# Minibinder mutants against a mycobacterial TetR family regulator

The target is a TetR family transcriptional regulator from Mycobacterium.

Target sequence: MADLVAASGASIGSIYHHFGGKTELFLAMFEQMANAVDRRIEKTMREAGDGADPRRIFELHVRAYLAAMWENRRLARVLTSEDTPPGFEAARRGRMQAAFRHWMAVLELDRSVRGQLLRRVLVATIAESSLMVAECEDPDDVPAITDAAVEWIDRIIG

Starting binder: MTREEKERLGREIRKAYEEGSAEDTLRFLRSIDPDVLNRVLLEAIPDDYFREHPRLVRLIPRAFA

Folding the sequences together gives this model.
């Protein structure tokens, strides 16, 4: 439930305090974004109620994540820009990939090399969709991107 | 935006923070285009300033909300 905040919280703060004040600033911005994502997921899961199957649970996490990216797009654009403090981009990406993998754990994808590749494809799909969503100028493009991402993910899983 | 303009905004941000309330500072930060603000934070405010002013570090993310 609060998985993204847990991944970013105490561990991020204690590790990056020695890299410089700008890195600490970007970690604070990441923490605010992570909190917003977690709140949106909690809201979405409450509204969906109990009993959703694993595919639906994962879909709802993806939809909530993309909604949070749009709602907080000013912050998201800063966090994903080409000009961030050294080391921040790798740390941010790693944390986000860990969160996506955690959400997809409900799917119980097989552990073969094929399943490992599938996980990487799903991670990439969510990540690229979120970048497009954060950069949208036309708000009508957001549901179009979101629905397409969910549709492709569903087809890719089979 | 010129280097001099970025440095001027960096000084104005610091002045707003040092002389005003948190609310006044946040209002000023929100008045700046987010891409410009990001550039100024990266290029025109020294690292040591952020280290010395943790409350500003915690305030800035709210300008992008």
């Amino acid at each position: 439930m609060a998985d993204l905040v847990a991944a970013s919280g105490a561990s991020i703060g204690s590790i990056y305090h020695h890299f410089g004040g700008k890195t600490e600033l970007f970690l604070a911005m990441f923490e605010q974004m992570a909190n917003a994502v977690d709140r949106r997921i909690e809201k979405t899961m409450r509204e969906a109620g109990d009993g959703a199957d694993p595919r639906r649970i994962f879909e709802l996490h993806v939809r909530a994540y993309l909604a949070a990216m749009w709602e907080n797009r000013r912050l998201a654009r800063v966090l994903t820009s080409e000009d961030t403090p050294p080391g921040f981009e790798a740390a941010r990406r790693g944390r986000m990939q860990a969160a996506f993998r955690h959400w997809m754990a409900v799917l119980e994808l097989d552990r073969s090399v094929r399943g490992q590749l599938l996980r990487r494809v799903l991670v990439a799909t969510i990540a690229e969709s979120s970048l497009m969503v954060a950069e949208c100028e036309d708000p009508d493009d957001v549901p179009a991107i979101t629905d397409a991402a969910v549709e492709w993910i569903d087809r890719i899983i089979g | 935006m010129t280097r001099e303009e970025k440095e001027r905004l960096g000084r104005e941000i610091r002045k707003a923070y040092e002389e005003g309330s948190a609310e006044d500072t946040l209002r000023f930060l929100r008045s700046i285009d987010p891409d410009v603000l990001n550039r100024v934070l990266l290029e025109a405010i020294p690292d040591d300033y952020f280290r010395e002013h943790p409350r500003l570090v915690r305030l800035i993310p709210r300008a992008f909300a």

All structures here are computed, and every verdict on binding is a prediction from the modelled interface, not a measurement.

## P61→V

Binder P61, in helix 5, rests against target A28, M29 and Q32, with a backbone hydrogen bond to Q32. With valine there, the modelled interaction gets weaker, so the starting design remains the template, the best design so far.

Valine reaches the same residues but loses the hydrogen bond. Binder D47 gains a salt bridge to target K22, while packing on target V78 and G20 lapses, so the cost may lie in a shift of the whole binder.

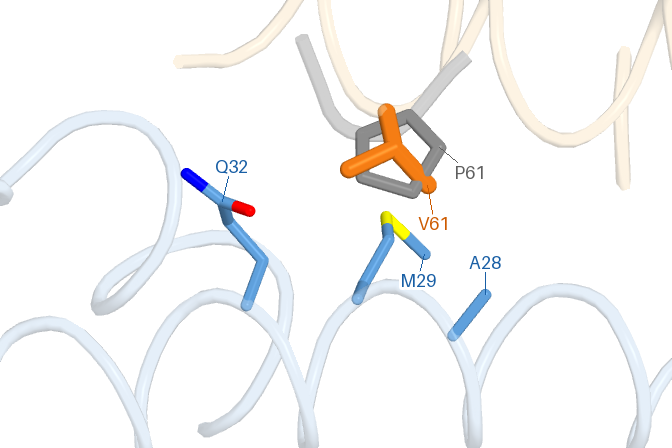
P61→V beside target A28, M29 and Q32, with the old side chain gray, the new one orange and target residues blue. Dashes in these pictures mark polar contacts in a single prediction; the discussion ignores those that don't recur across predictions.

## L42→Y + I45→V + A65→L

Binder L42, in helix 3, lies against target F26, D83 and P85. Both it and loop residue I45 make backbone hydrogen bonds to target K22, while the terminal A65 grazes target Q32 and R74.

This mutant scores far below the template and cannot be placed reliably. Tyrosine may be too bulky for the leucine's site, though the replacements cannot be judged separately.

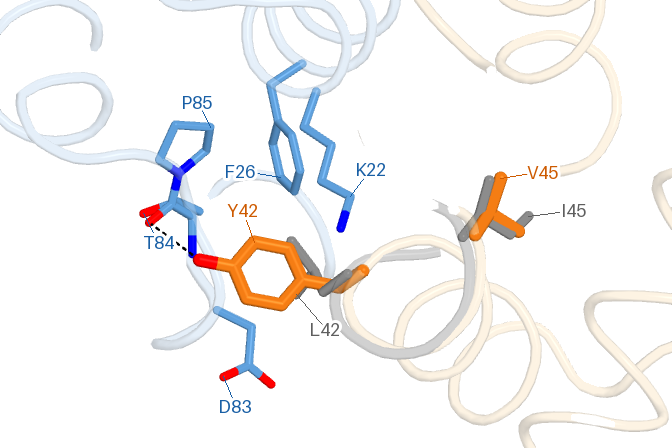
L42→Y and I45→V near target K22, F26, D83 and P85.

## P34→D

Binder P34, in helix 3, only brushes target R74. Aspartate here is predicted to improve binding, and the mutant becomes the template.

D34 forms a salt bridge with that arginine, and the backbone of binder A63 now hydrogen-bonds to it too. Pairing the charge apparently outweighs the loosened contacts of binder N38 with target V78 and binder D47 with target G21.

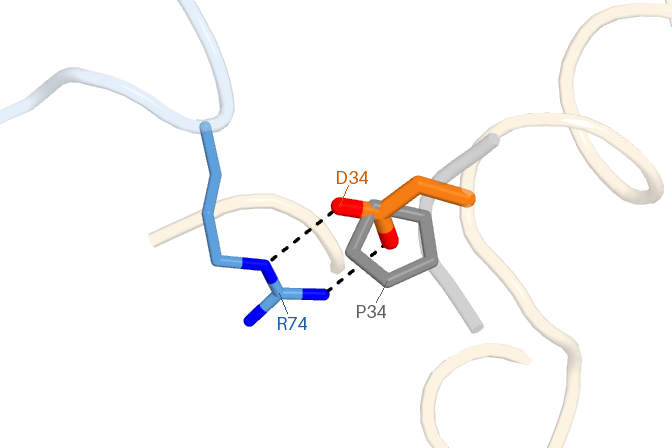
P34→D next to target R74.

## P61→H + R62→A + F64→L

In binder helix 5, P61 sits on target A28, M29 and Q32, R62 skims target Q32, and F64 covers target M29, L75 and V78.

The mutant is far inferior by the score, and no trustworthy complex emerges. Histidine may fit poorly on the proline's largely nonpolar site, but the blame cannot be assigned.

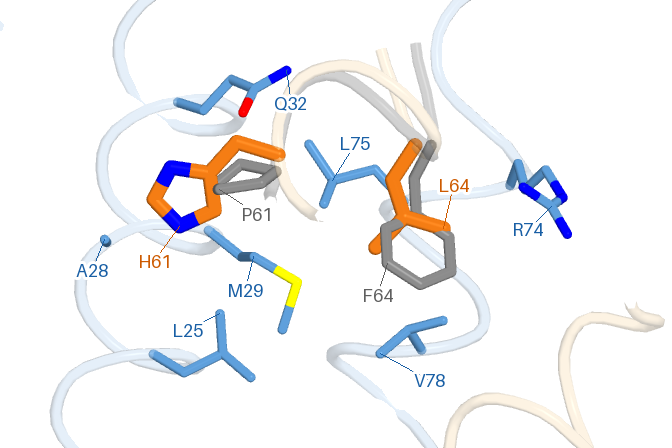
P61→H and F64→L with target A28, M29, Q32, L75 and V78.

## D34→P + N38→Q + H53→N

Binder D34 holds the salt bridge to target R74. N38, a turn along helix 3, hovers near target F26, V78, S81 and D83, and loop residue H53 makes no lasting contact. The mutant scores about level with the template, which stays.

Proline merely leans on target R74, and binder A63 loses its bond there. The longer Q38, however, packs on target V78 and hydrogen-bonds to S81 and the D83 backbone. A gain at 38 plausibly offsets a loss at 34.

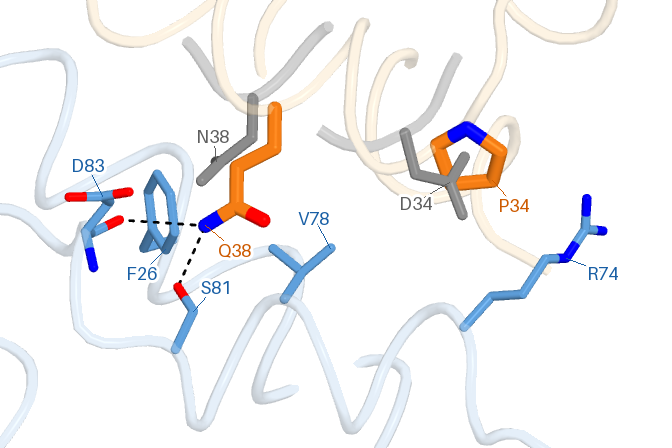
N38→Q and D34→P among target R74, V78, S81 and D83.

## N38→K + F64→L

Binder N38 again falls just short of the target surface around V78, while F64 lies on target M29, L75 and V78. The modelled interaction gets stronger, and both replacements enter the template.

K38 lays its chain across target F26 and V78 and hydrogen-bonds to S81 and the backbones of V78 and D83. L64 trades target M29 for R74, binder D34 adds a salt bridge to target R77, and the backbone of binder I32 bonds to target R74. Lysine's reach probably helps, although the credit is shared. Leucine at 64 now looks an unlikely sole cause of the earlier helix 5 setback.

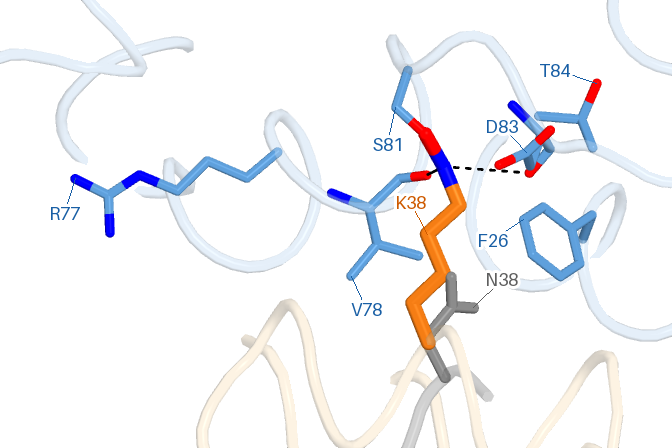
N38→K beside target F26, V78, S81 and D83.

## P46→R + L64→V

Binder P46, in the loop after helix 3, is at the fringe of target K22, and L64 nestles against target R74, L75 and V78. The pair is expected to reduce affinity sharply, and the model finds no dependable placement.

Valine may be too short for its patch, or arginine may loosen the loop and bring like charge near target K22.

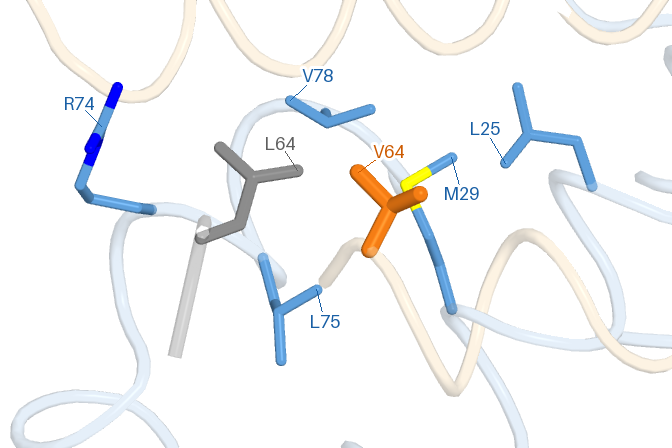
L64→V, laid onto the template's pose, with target R74, L75 and V78.

## R30→M + R51→D

Binder R30, in helix 2, is only marginally in touch with target R74, as is R51, in helix 4, with target G20 and G21. The mutant falls far below the template in score, and its position is uncertain.

Such faint contacts do not explain the loss. The arginines may matter to the binder's own fold or charge balance.

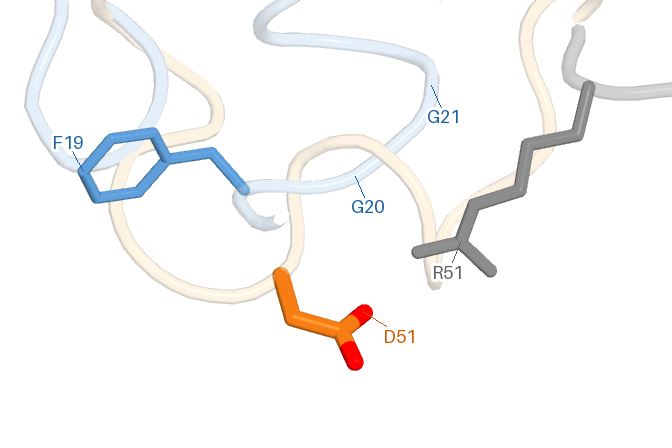
R51→D, superposed on the template's pose, near target F19, G20 and G21.

## D47→K

Binder D47, in helix 4, tucks against target G20 and K22 and hydrogen-bonds to the K22 backbone. Lysine is predicted to impair binding severely, and the aspartate stays.

K47 keeps only a glancing contact with target G21. The target's helix begins here, exposing backbone NH groups that suit a carboxylate. Lysine cannot accept their hydrogen bonds and is probably repelled by target K22 as well.

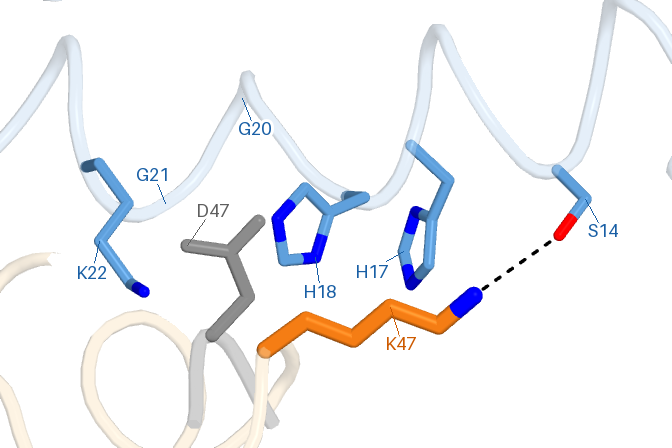
D47→K beside target G20, G21 and K22.

## R39→G + L64→M

Binder R39, in helix 3, lies along target D83 and forms a salt bridge with it, while L64 meets target R74, L75 and V78. This mutant is inferior by the score and is set aside.

Glycine gives up the contact entirely, and binder K38 loses its bond to the target V78 backbone. Methionine keeps leucine's partners and adds target M29. The likelier cost is therefore at 39, where glycine may also destabilize the helix.

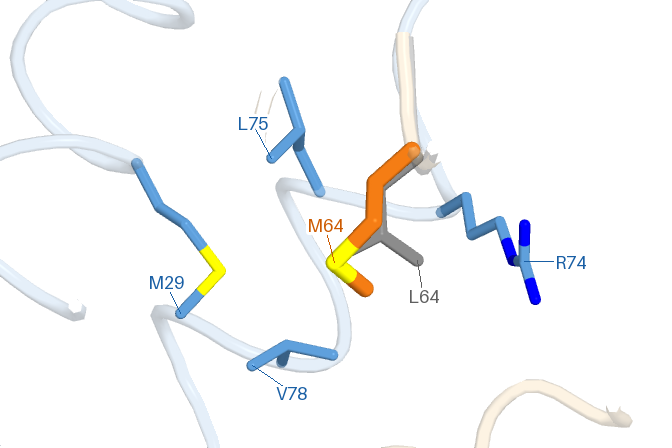
L64→M against target M29, R74, L75 and V78.

## K38→Q + L41→E + L64→K

Binder K38 spans target F26 and V78 and bonds to the adjoining loop. L41, also in helix 3, touches target L25, and L64 covers target L75 and V78. The modelled interaction gets much weaker, with no credible docking.

Glutamine made good contacts at 38 before, so suspicion falls on the charges placed against nonpolar surface at 41 and 64.

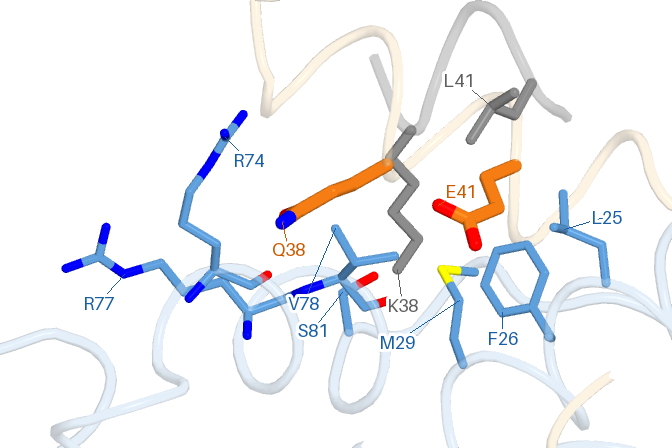
K38→Q and L41→E, mapped onto the template's pose, with target L25, F26, V78 and S81.

## L41→E + V57→I + L64→A

Binder L41 and V57, the latter in helix 5, converge on target L25, while L64 occupies the patch at target L75 and V78. A large drop in affinity is expected, and the binding mode is unresolved.

Glutamate again faces a leucine, and alanine would leave its patch mostly bare. Either could outweigh the conservative change at 57.

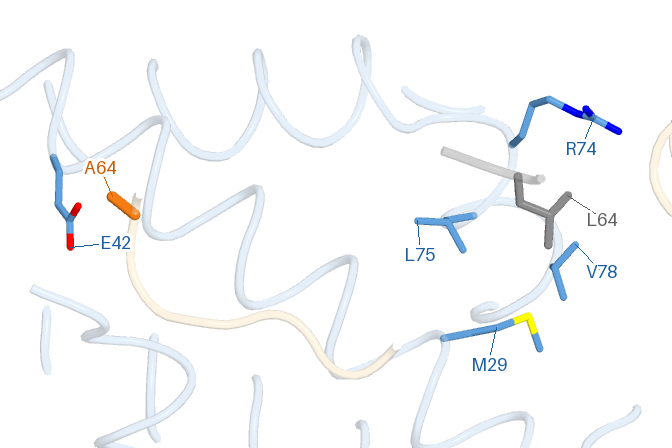
L64→A, overlaid on the template's pose, near target R74, L75 and V78.

## D33→E + I60→H + R62→I

Binder loop residue D33 and helix residue R62 lightly contact target R74 and Q32, respectively, whereas I60 presses on target L25. The score puts this mutant far beneath the template, with no settled orientation.

I60 had the firmest contact, so a polar histidine against target L25 is the natural suspect, though it is not tested alone.

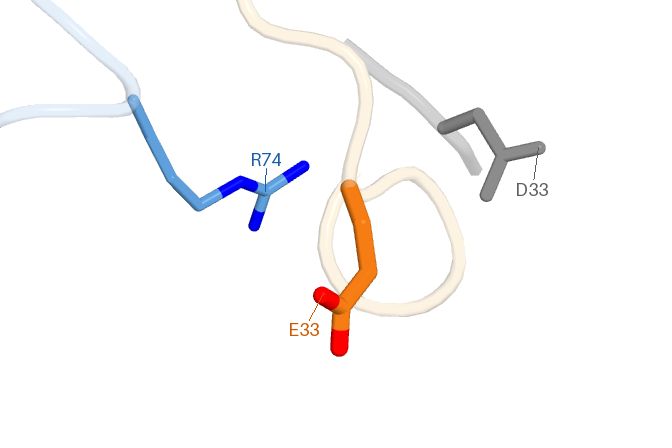
D33→E, placed on the template's pose, beside target R74.

## L42→V + P61→Q

Binder L42 reaches target F26, D83 and P85 and bonds through its backbone to target K22. P61 sits on target A28, M29 and Q32. Together the replacements are predicted to impair binding greatly.

V42 loses target P85 and K22, and binder K38 loses its bonds to the target backbone. Q61 adds hydrogen bonds to target A28 and Q32 but leaves M29. New polar contacts seem poor compensation for lost packing and a looser helix 3.

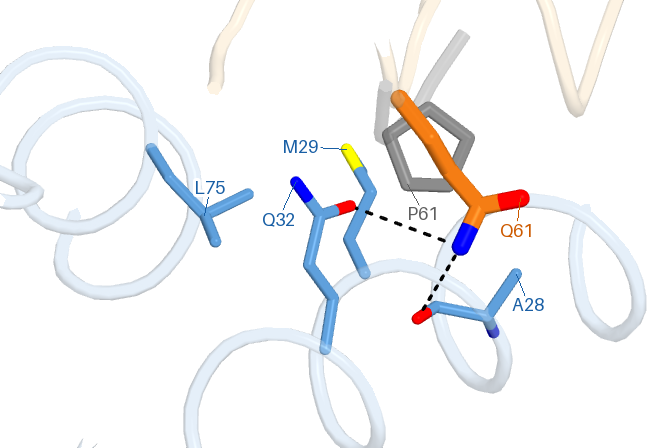
P61→Q with target A28, M29 and Q32.

## P61→N + R62→G + A63→G

Along binder helix 5, P61 contacts target A28, M29 and Q32, R62 skirts target Q32, and the A63 backbone bonds to target R74. The modelled interaction weakens drastically, leaving no convincing arrangement.

Consecutive glycines could unravel the helix end that presents L64, and asparagine offers little to target M29.

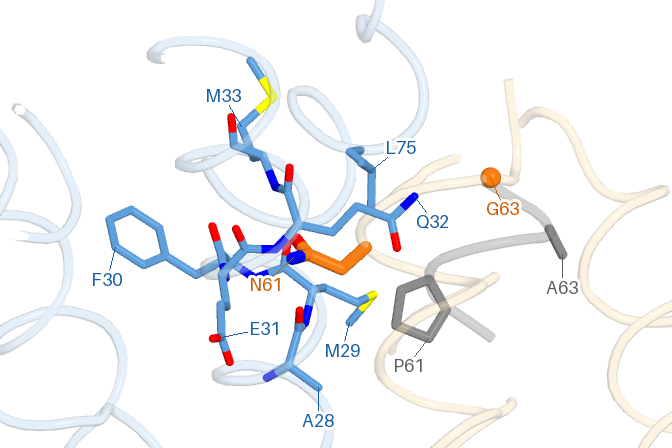
P61→N and A63→G, laid onto the template's pose, near target A28, M29, Q32 and L75.

## D34→S + K38→Y + P61→E

Binder D34 pairs with target R74 and R77, K38 bonds to target V78, S81 and D83, and P61 covers target A28, M29 and Q32. The mutant scores far below the template and cannot be docked with confidence.

Serine cannot make salt bridges, tyrosine lacks lysine's flexible charged tip, and glutamate puts charge on a mostly nonpolar site. Any of these could contribute.

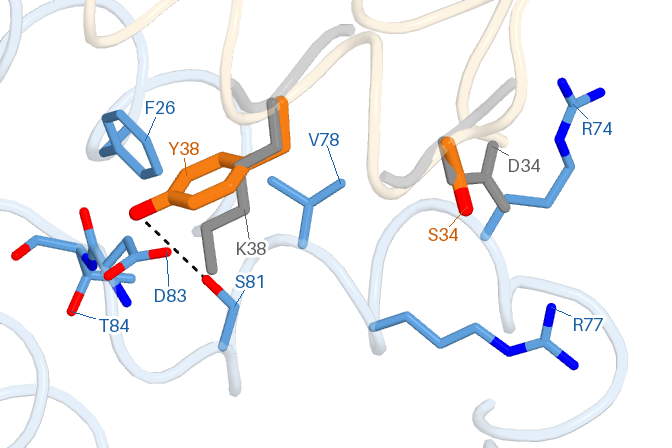
K38→Y and D34→S with target F26, R74, R77, V78 and D83.

## R51→L + P61→I + A65→Q

Binder R51 makes only passing contact with target G20 and G21, P61 rests on target A28, M29 and Q32, and A65 grazes target Q32 and L75. This combination is expected to enhance affinity and becomes the template.

L51 packs on target G21 and E24, I61 keeps the proline's packing partners, and Q65 remains peripheral. The backbone bond to target Q32 goes, as do the links from binder D34 to target R77 and binder I32 to target R74. Added nonpolar contact probably explains the gain, but since valine alone at 61 scored lower, isoleucine cannot simply be given the credit.

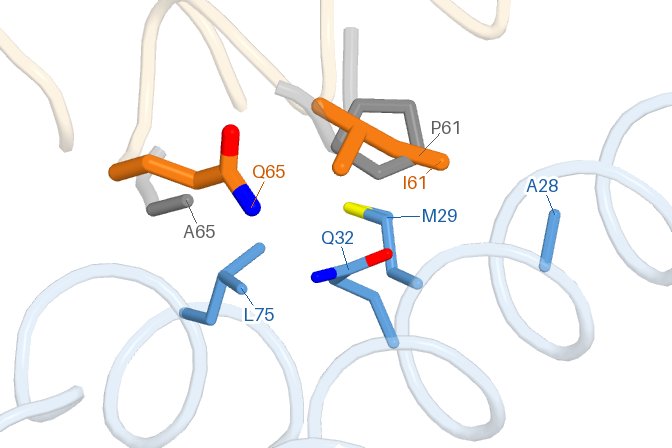
P61→I and A65→Q beside target A28, M29, Q32 and L75.

## What the target wants from a binder

The best design carries P34→D + N38→K + R51→L + P61→I + F64→L + A65→Q. It scores far above the start, and its interface is modelled with confidence.

Final binder: MTREEKERLGREIRKAYEEGSAEDTLRFLRSIDDDVLKRVLLEAIPDDYFLEHPRLVRLIIRALQ

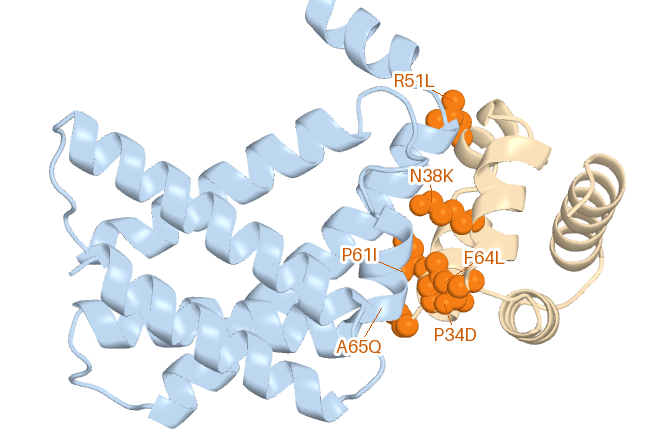
The final complex, with the target pale blue, the binder pale orange and the side chains that differ from the start as orange spheres.

The predictions favor a nonpolar core. Binder L41, F50, V57 and I60 gather around target L25, L42 covers target F26 and P85, and L64 covers target L75 and V78. Binder I61 on target A28 and M29 and L51 on target G21 and E24 extend this surface, though they are supported only as part of a combination.

Around the core, the models prefer well-placed charges: aspartate at binder 34 for target R74, aspartate at 47 for the target K22 backbone, and arginine at 39 for target D83. Binder 38 appears to need a long, flexible side chain such as lysine, which crosses target F26 and V78 to reach backbone carbonyls. The backbones of binder 42 and 45 should remain within reach of target K22, and that of 63 within reach of target R74.

The clearest thing to avoid is lysine at binder 47. On the less direct evidence of combined replacements, the predictions also disfavor polar or charged residues at 41, 60, 61 and 64, anything smaller than leucine at 42 or 64, tyrosine at 42, and glycines in the contacting helices.